# Nanobody swaps at a hydrophobic surface of human SPTBN5

A lone phenylalanine is the only aromatic residue at this site on human spectrin beta chain, non-erythrocytic 5 (SPTBN5). It sits among strands rich in leucine and isoleucine, bordered by serine-rich loops.

Target sequence: TPTMEGSLEFKQHLLPGGRQPSSSSWDSCRGNLQGSSLSLFLDERMAAEKVASIALLDLTGARCERLRGRHGRKHTFSLRLTSGAEILFAAPSEEQAESWWRALGSTAA

Starting nanobody (VHH): EVQVVESGGGLVQPGGSLRLSCAASGFSLSTSGVGMGWYRQAPGNQHERVAIITSGGYTNYPDSVKGRFTISRDNAKNTGYLQMNSLKSEDTAVYYCATRVDYTFSAFWDYWGQGTQVTVSS

A model of the two together, with the target as the first chain:
Amino acid sequence: TPTMEGSLEFKQHLLPGGRQPSSSSWDSCRGNLQGSSLSLFLDERMAAEKVASIALLDLTGARCERLRGRHGRKHTFSLRLTSGAEILFAAPSEEQAESWWRALGSTAA
Amino acid sequence: EVQVVESGGGLVQPGGSLRLSCAASGFSLSTSGVGMGWYRQAPGNQHERVAIITSGGYTNYPDSVKGRFTISRDNAKNTGYLQMNSLKSEDTAVYYCATRVDYTFSAFWDYWGQGTQVTVSS
């Protein structure tokens, strides 16, 4: 199972159950894909120490879709979890967005 | 019903201090996997993260508040806190408490409070 790691911006688009969050904005993180889990960390120290993530997303049954510069960012993709939650991600470049999209799509099956 | 309610906001002069509280109900802050964060939003701006505390006690702050703000929690009172020192006019915002109840099922933040206003003005 591939390991992928890198900088992302993320935005909570939908909460579990498909509910709208009371507020939603882009924030920065470092993503770490291991097996079927995507961990998000707020900084390099948190990621390196692996003490705790701000989110641990189970990709089993999830769907990943490339977006075309929506929601005020370029190089975006979405991740829809079986819970109904949806998180938007933006990568620093189109190449990185494609890499994330491919890695997440192959894991979500 | 799971909810969090912020309090402690108000008007304060530059250089002053405030302590915000985030009272939790419907769940326990001591539960493994529960995290808490504070965000703020000024008119016309996006939400800005100002503090996060993980279930293991790890804290994170952006440079804009590092050294001035401290997040903590008191599990006996089921309440989280944001101590804000050396306040500046740019800290003026509505402050929101957010919580992640179970990291294995969730998006980033499961529940958000309604916010408390902090105004830093002479």

All complexes here are computer models, and every binding outcome is predicted from them rather than measured. Numbering is sequential along each chain, not by an antibody scheme. Swaps always refer to the binder, whose variable loops are CDR1, CDR2 and CDR3.

## CDR3 and the target's strands

Trial 1 makes G35S in CDR1 with S106R and F108I in CDR3. The starting design has no reliable pose from which to read the old contacts. Predicted affinity is far higher, and this becomes the running best. Ile108 rests against target Phe10, Gln12, Leu40, Ala55 and Ile87, with a backbone hydrogen bond to Gln12. Arg106 touches target Ser83 and forms a backbone hydrogen bond to it, while binder Ser35 has no stable contact. Isoleucine may fit this mostly nonpolar patch better than a bulky ring, although the swaps share the credit.

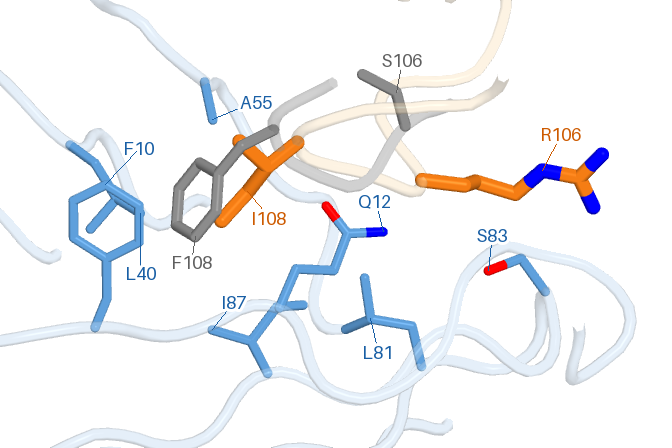
F108I and S106R near target Phe10, Gln12, Ser83 and Ile87, with old side chains gray, new ones orange and target residues blue. Each close-up shows one of several predicted models, with close polar atoms joined by dashes; some don't hold up in repeat predictions, and the text doesn't count them.

Trial 2 combines S35G, T54Y and R106S. Binder Thr54, in CDR2, touches target Ala52, and Arg106 meets target Ser83. Predicted affinity is probably lower, so the running best stands. Tyr54 additionally reaches target Ile54, while Ser106 keeps the backbone bond but loses the packing against Ser83, a possible cost of its shorter side chain.

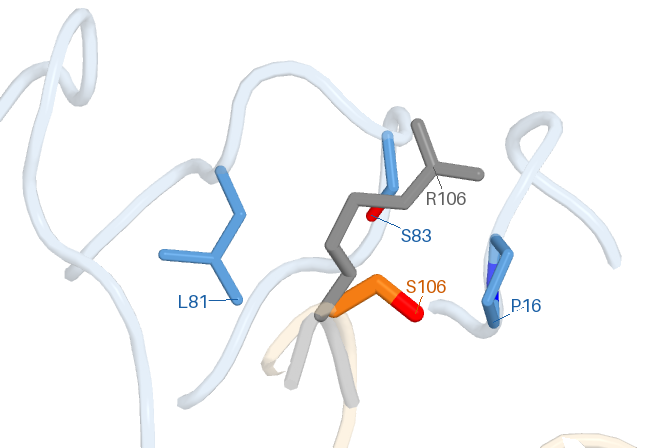
R106S beside target Pro16, Leu81 and Ser83.

Trial 3 joins S35G to R106H and I108L, altering the residues at target Ser83 and the Phe10 patch. The set is expected to reduce affinity and is dropped. His106 trades Ser83 for target Asp58. Leu108 gains target Ile54 but loses Leu40, Ile87 and the Gln12 bond, suggesting that branching matters as well as hydrophobicity.

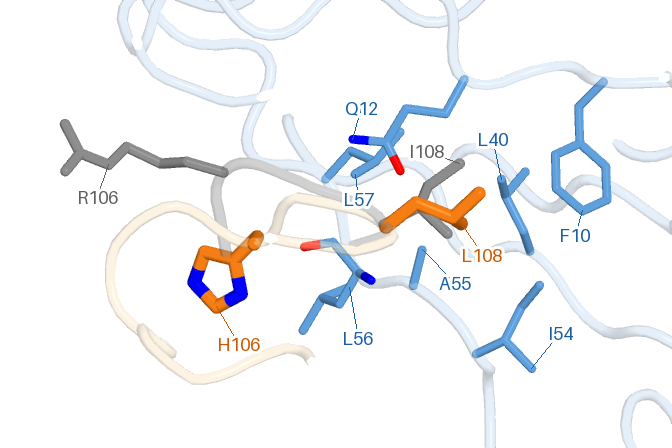
I108L and R106H with target Phe10, Gln12, Leu40 and Ile54.

Trial 4 introduces I52W, R106Y, W109M and D110Q. Binder Ile52 touches target Leu42 and Ile54, while Arg106, Trp109 and Asp110 make backbone hydrogen bonds to target Ser83, Gln12 and Arg19, respectively. Predicted affinity is far lower, and nothing is kept. No dependable pose emerges, so crowding by Trp52 or loss of the Trp109 ring is only a conjecture.

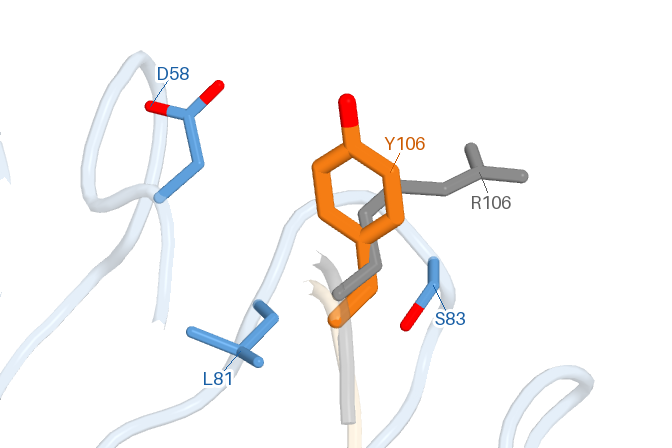
R106Y with target Asp58, Leu81 and Ser83.

## The CDR2 and CDR3 contact surfaces

Trial 5 makes M36V, T54V, V101G and R106H. Binder Met36 and Val101 lack stable contacts, whereas Thr54 meets target Ala52 and Arg106 meets target Ser83. The combination is expected to enhance affinity and becomes the running best. Val54 adds Met46 on the target's helix, and His106 adds target Asp58 while retaining Ser83, although contacts with target Ser25, Leu42 and Ala55 lapse elsewhere. Replacing threonine's hydroxyl with a methyl plausibly suits the nonpolar methionine.

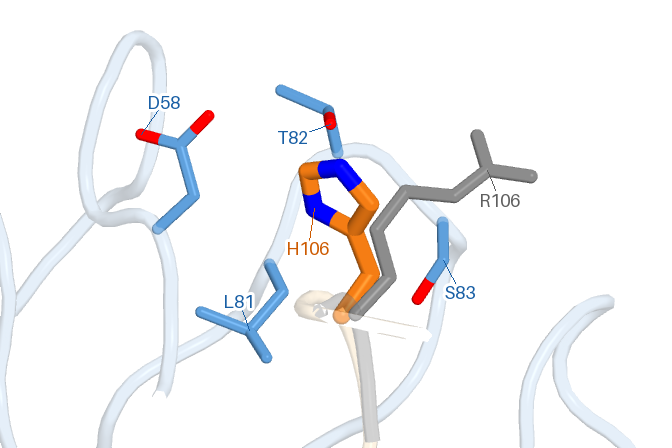
R106H beside target Asp58, Leu81, Thr82 and Ser83.

Trial 6 applies V54T at that helix contact, plus Y103T and T104S at CDR3 positions without steady partners. Predicted affinity is lower, leaving the running best unchanged. Thr54 loses target Met46, Thr103 finds no partner, and Ser104 grazes target Leu56. The result fits a nonpolar preference at binder position 54, but hydrogen bonds to target Ile54 and Arg19 also disappear.

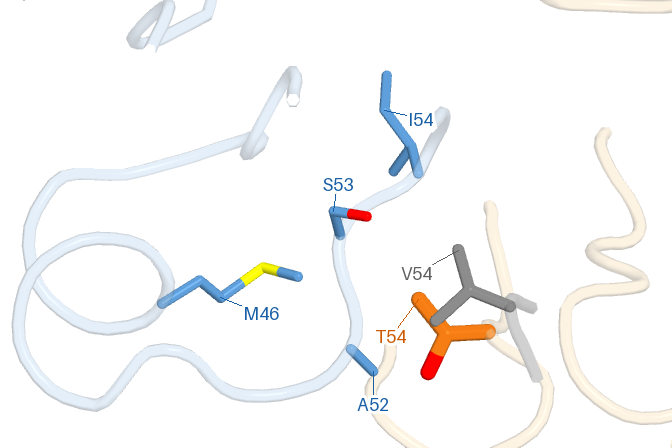
V54T beside target Met46, Ala52, Ser53 and Ile54.

Trial 7 brings F105I, A107F, W109D and D110E. Phe105 lies on target Leu56 and pairs backbones with Asp58, Ala107 touches target Pro16, and Trp109 and Asp110 bond to target Gln12 and Arg19. These swaps are expected to reduce affinity greatly and are discarded. The binder can no longer be placed reliably. Bulk at 107 or charge at 109 could disrupt the loop's fit.

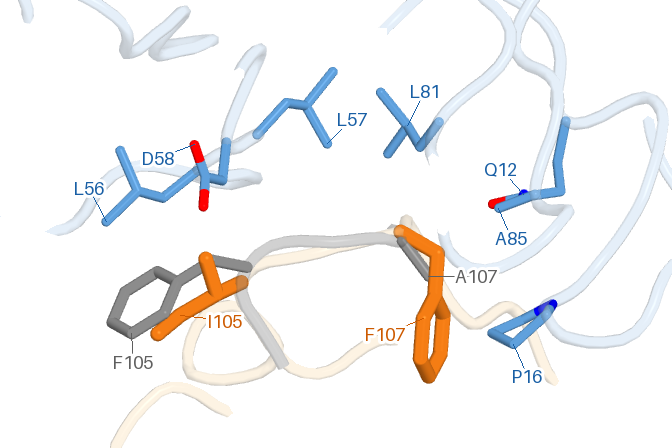
A107F and F105I with target Gln12, Pro16, Leu56 and Asp58.

Trial 8 tests I52Y, R100W and H106A. Binder Ile52 contacts target Leu42 and Ile54, Arg100 hydrogen-bonds to the latter's backbone, and His106 touches target Asp58 and Ser83. Predicted affinity is much lower, and the running best holds. Without a trustworthy pose the cause is uncertain, though two added rings may be hard to accommodate.

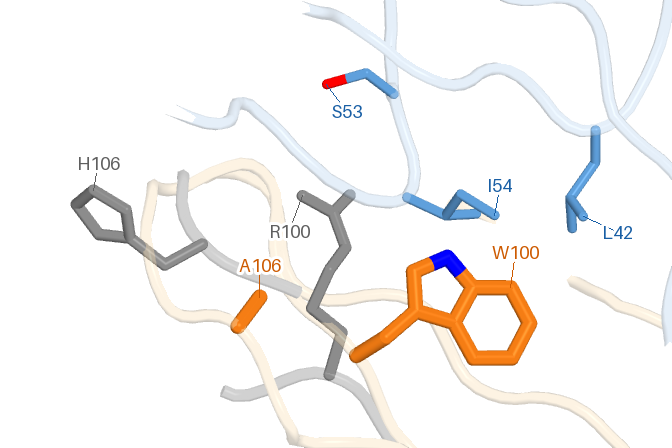
H106A and R100W with target Leu42, Ser53 and Ile54, the old binder laid onto the new pose.

Trial 9 combines V34M, Y103T, T104S and H106R. Of the old residues, only His106 steadily engages the target, at Asp58 and Ser83. Predicted affinity is higher, and all four swaps carry forward. Arg106 lies against target Pro16 and keeps the Ser83 bond, Ser104 brushes target Leu56, and framework contacts with target Ser25 and Leu42 return. Since Y103T and T104S also appear in trial 6, Arg106 or an indirect effect of Met34 may matter more.

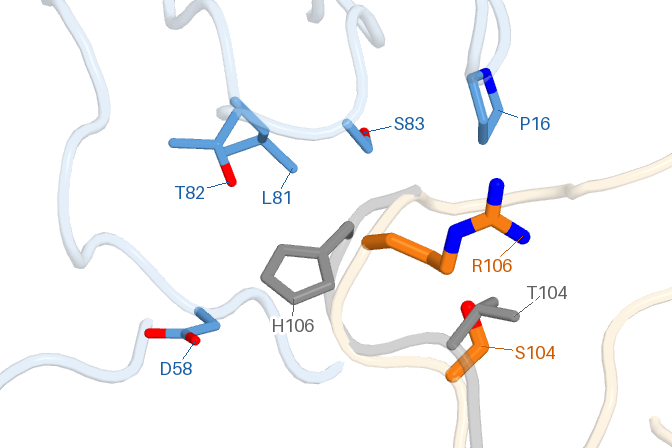
H106R and T104S with target Pro16, Asp58 and Ser83.

Trial 10 makes only F105Y, on the ring that covers target Leu56. Predicted affinity is about the same, and phenylalanine stays. Tyr105 preserves both that contact and the backbone bond with target Asp58, so its hydroxyl appears tolerated but unneeded.

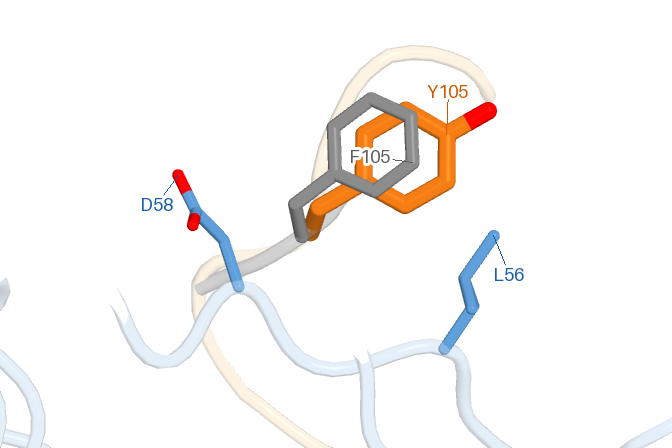
F105Y beside target Leu56 and Asp58.

Trial 11 pairs S35G, at a noncontacting position, with R106H, at target Pro16 and Ser83. The pair is expected to reduce affinity and is not retained. His106 exchanges Pro16 for packing against target Asp58 and Ser83, while Arg100 and Ile108 lose their hold on target Ile54. Histidine accompanies a gain in trial 5, so a more flexible CDR1 with Gly35 may contribute here.

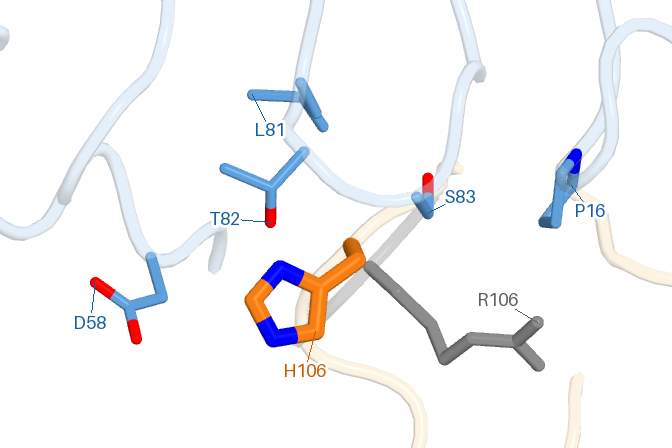
R106H with target Pro16, Asp58 and Ser83.

## Around target Leu42 and the CDR3 rim

Trial 12 makes N60V in CDR2, where the asparagine touches target Leu42 and hydrogen-bonds to Asp43. Predicted affinity barely moves, and Asn60 remains. Val60 keeps Leu42 and adds target Met46, perhaps offsetting the lost polar bond.

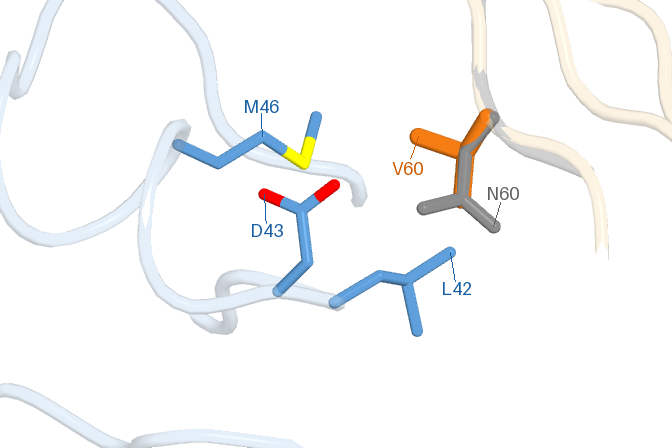
N60V beside target Leu42, Asp43 and Met46.

Trial 13 introduces S55R and S104T. Binder Ser55 has no steady partner, and Ser104 only skims target Leu56. Predicted affinity is essentially unchanged, as is the running best. Neither new residue makes a lasting contact, which probably explains the indifference.

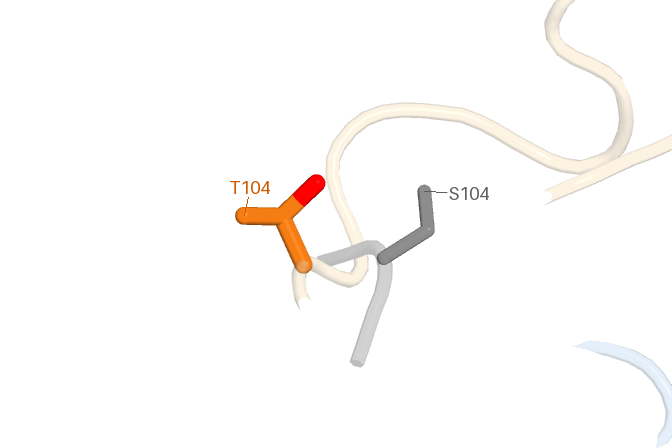
S104T, with no target residue close enough to draw.

Trial 14 repeats S55R and S104T and adds P62A at a noncontacting framework position. Expected affinity is again similar, and none is adopted. All three new residues lack stable contacts, suggesting that these positions tolerate some variation.

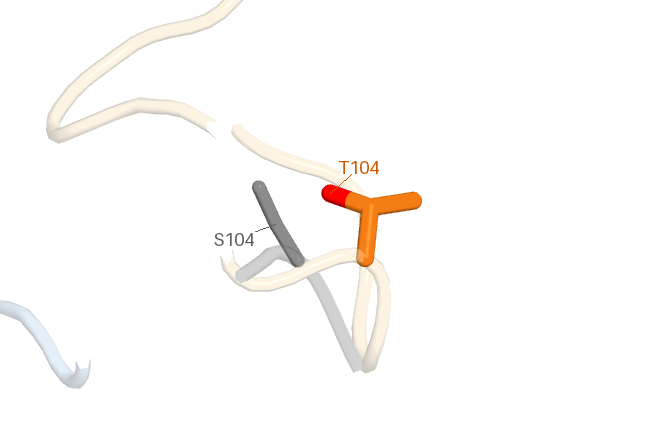
S104T in close-up, without target residues in drawing range.

Trial 15 makes I52T and D102E. Binder Ile52 rests on target Leu42 and Ile54, while Asp102 has no steady partner. Predicted affinity is slightly higher, giving a new running best. Thr52 only grazes those residues, and Glu102 remains unengaged. Binder Arg49 gains contact with target Asp27, but hydrogen bonds to target Ser25 and Asp43 vanish. The contacts do not clearly explain the gain.

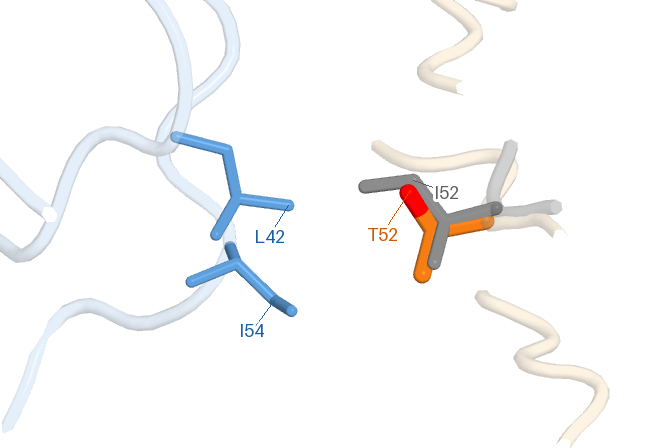
I52T beside target Leu42 and Ile54.

Trial 16 applies A107S where the alanine meets target Pro16. Predicted affinity holds roughly level, so alanine stays. Ser107 keeps Pro16 and hydrogen-bonds to target Gln12, but backbone bonds from Ile108 to Gln12 and from Asp110 to target Arg19 are lost, possibly cancelling the benefit.

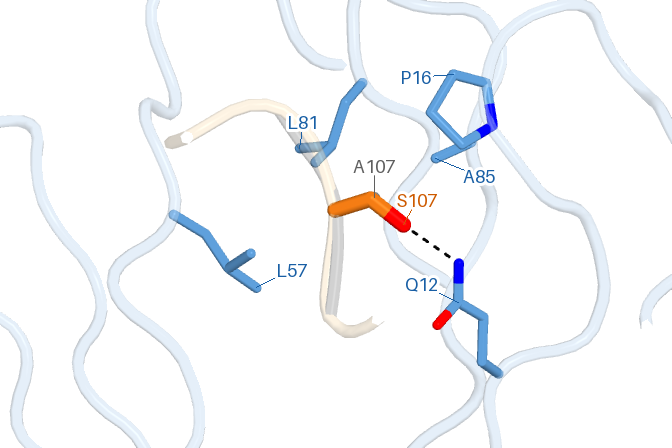
A107S with target Gln12, Pro16 and Leu57.

Trial 17 combines T52I, E102Y and T103D. Binder Thr52 lightly touches target Leu42 and Ile54, and the other two have no stable contacts. The set is expected to reduce affinity and is set aside. Ile52 regains its packing, yet Arg49, Ile108 and Trp109 lose theirs against target Leu42, Gln12 and Ile54, respectively. Tyr102 and Asp103 find no partners, so any effect of theirs may act through loop shape.

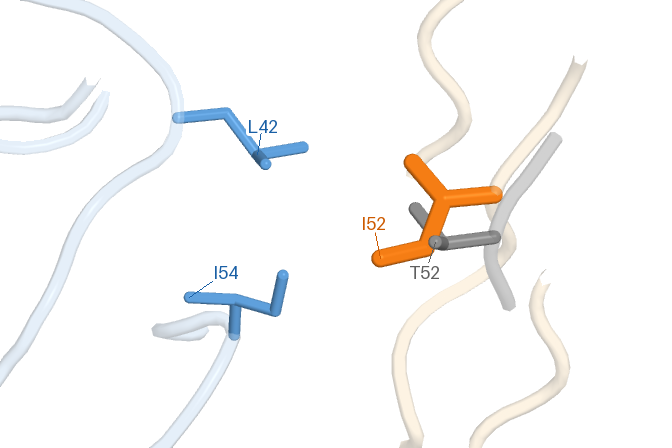
T52I beside target Leu42 and Ile54.

## The whole interface

The overall best design comes from trial 15, with predicted affinity far higher than at the start. It carries V34M, G35S, M36V, I52T, T54V, V101G, D102E, Y103T, T104S, S106R and F108I.

Final sequence: EVQVVESGGGLVQPGGSLRLSCAASGFSLSTSGMSVGWYRQAPGNQHERVATIVSGGYTNYPDSVKGRFTISRDNAKNTGYLQMNSLKSEDTAVYYCATRGETSFRAIWDYWGQGTQVTVSS

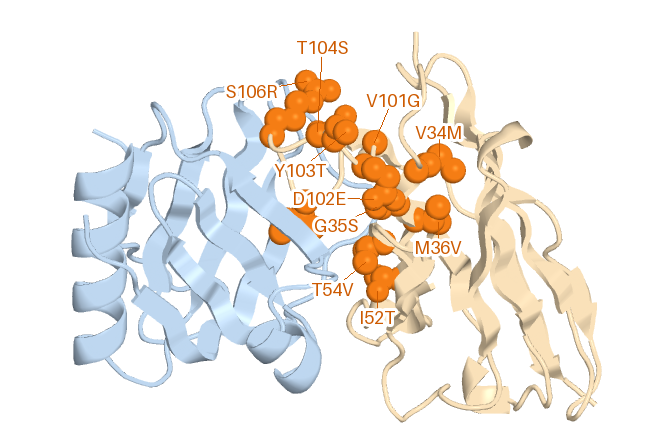
The final complex, with the target pale blue, the binder pale orange and side chains that differ from the start as orange spheres.

The predictions favor an interface centered on CDR3, although most preferences rest on grouped swaps. They favor isoleucine at 108 against target Phe10 and Ile87, phenylalanine or tyrosine at 105 over target Leu56, and arginine at 106 with a small residue at 107 beside target Pro16. Binder Arg100, Trp109 and Asp110 supply hydrogen bonds. In the framework, Tyr39, His47, Tyr96 and Trp112 meet the target's serine-rich loop, and Arg49 forms a salt bridge with target Asp27.

Elsewhere in the binder, the predictions favor a small nonpolar residue at 54, a modest side chain at 52 and serine over glycine at 35. They disfavor combinations that put aromatic bulk at 52 or 107, place leucine at 108, or replace Arg100 or Trp109.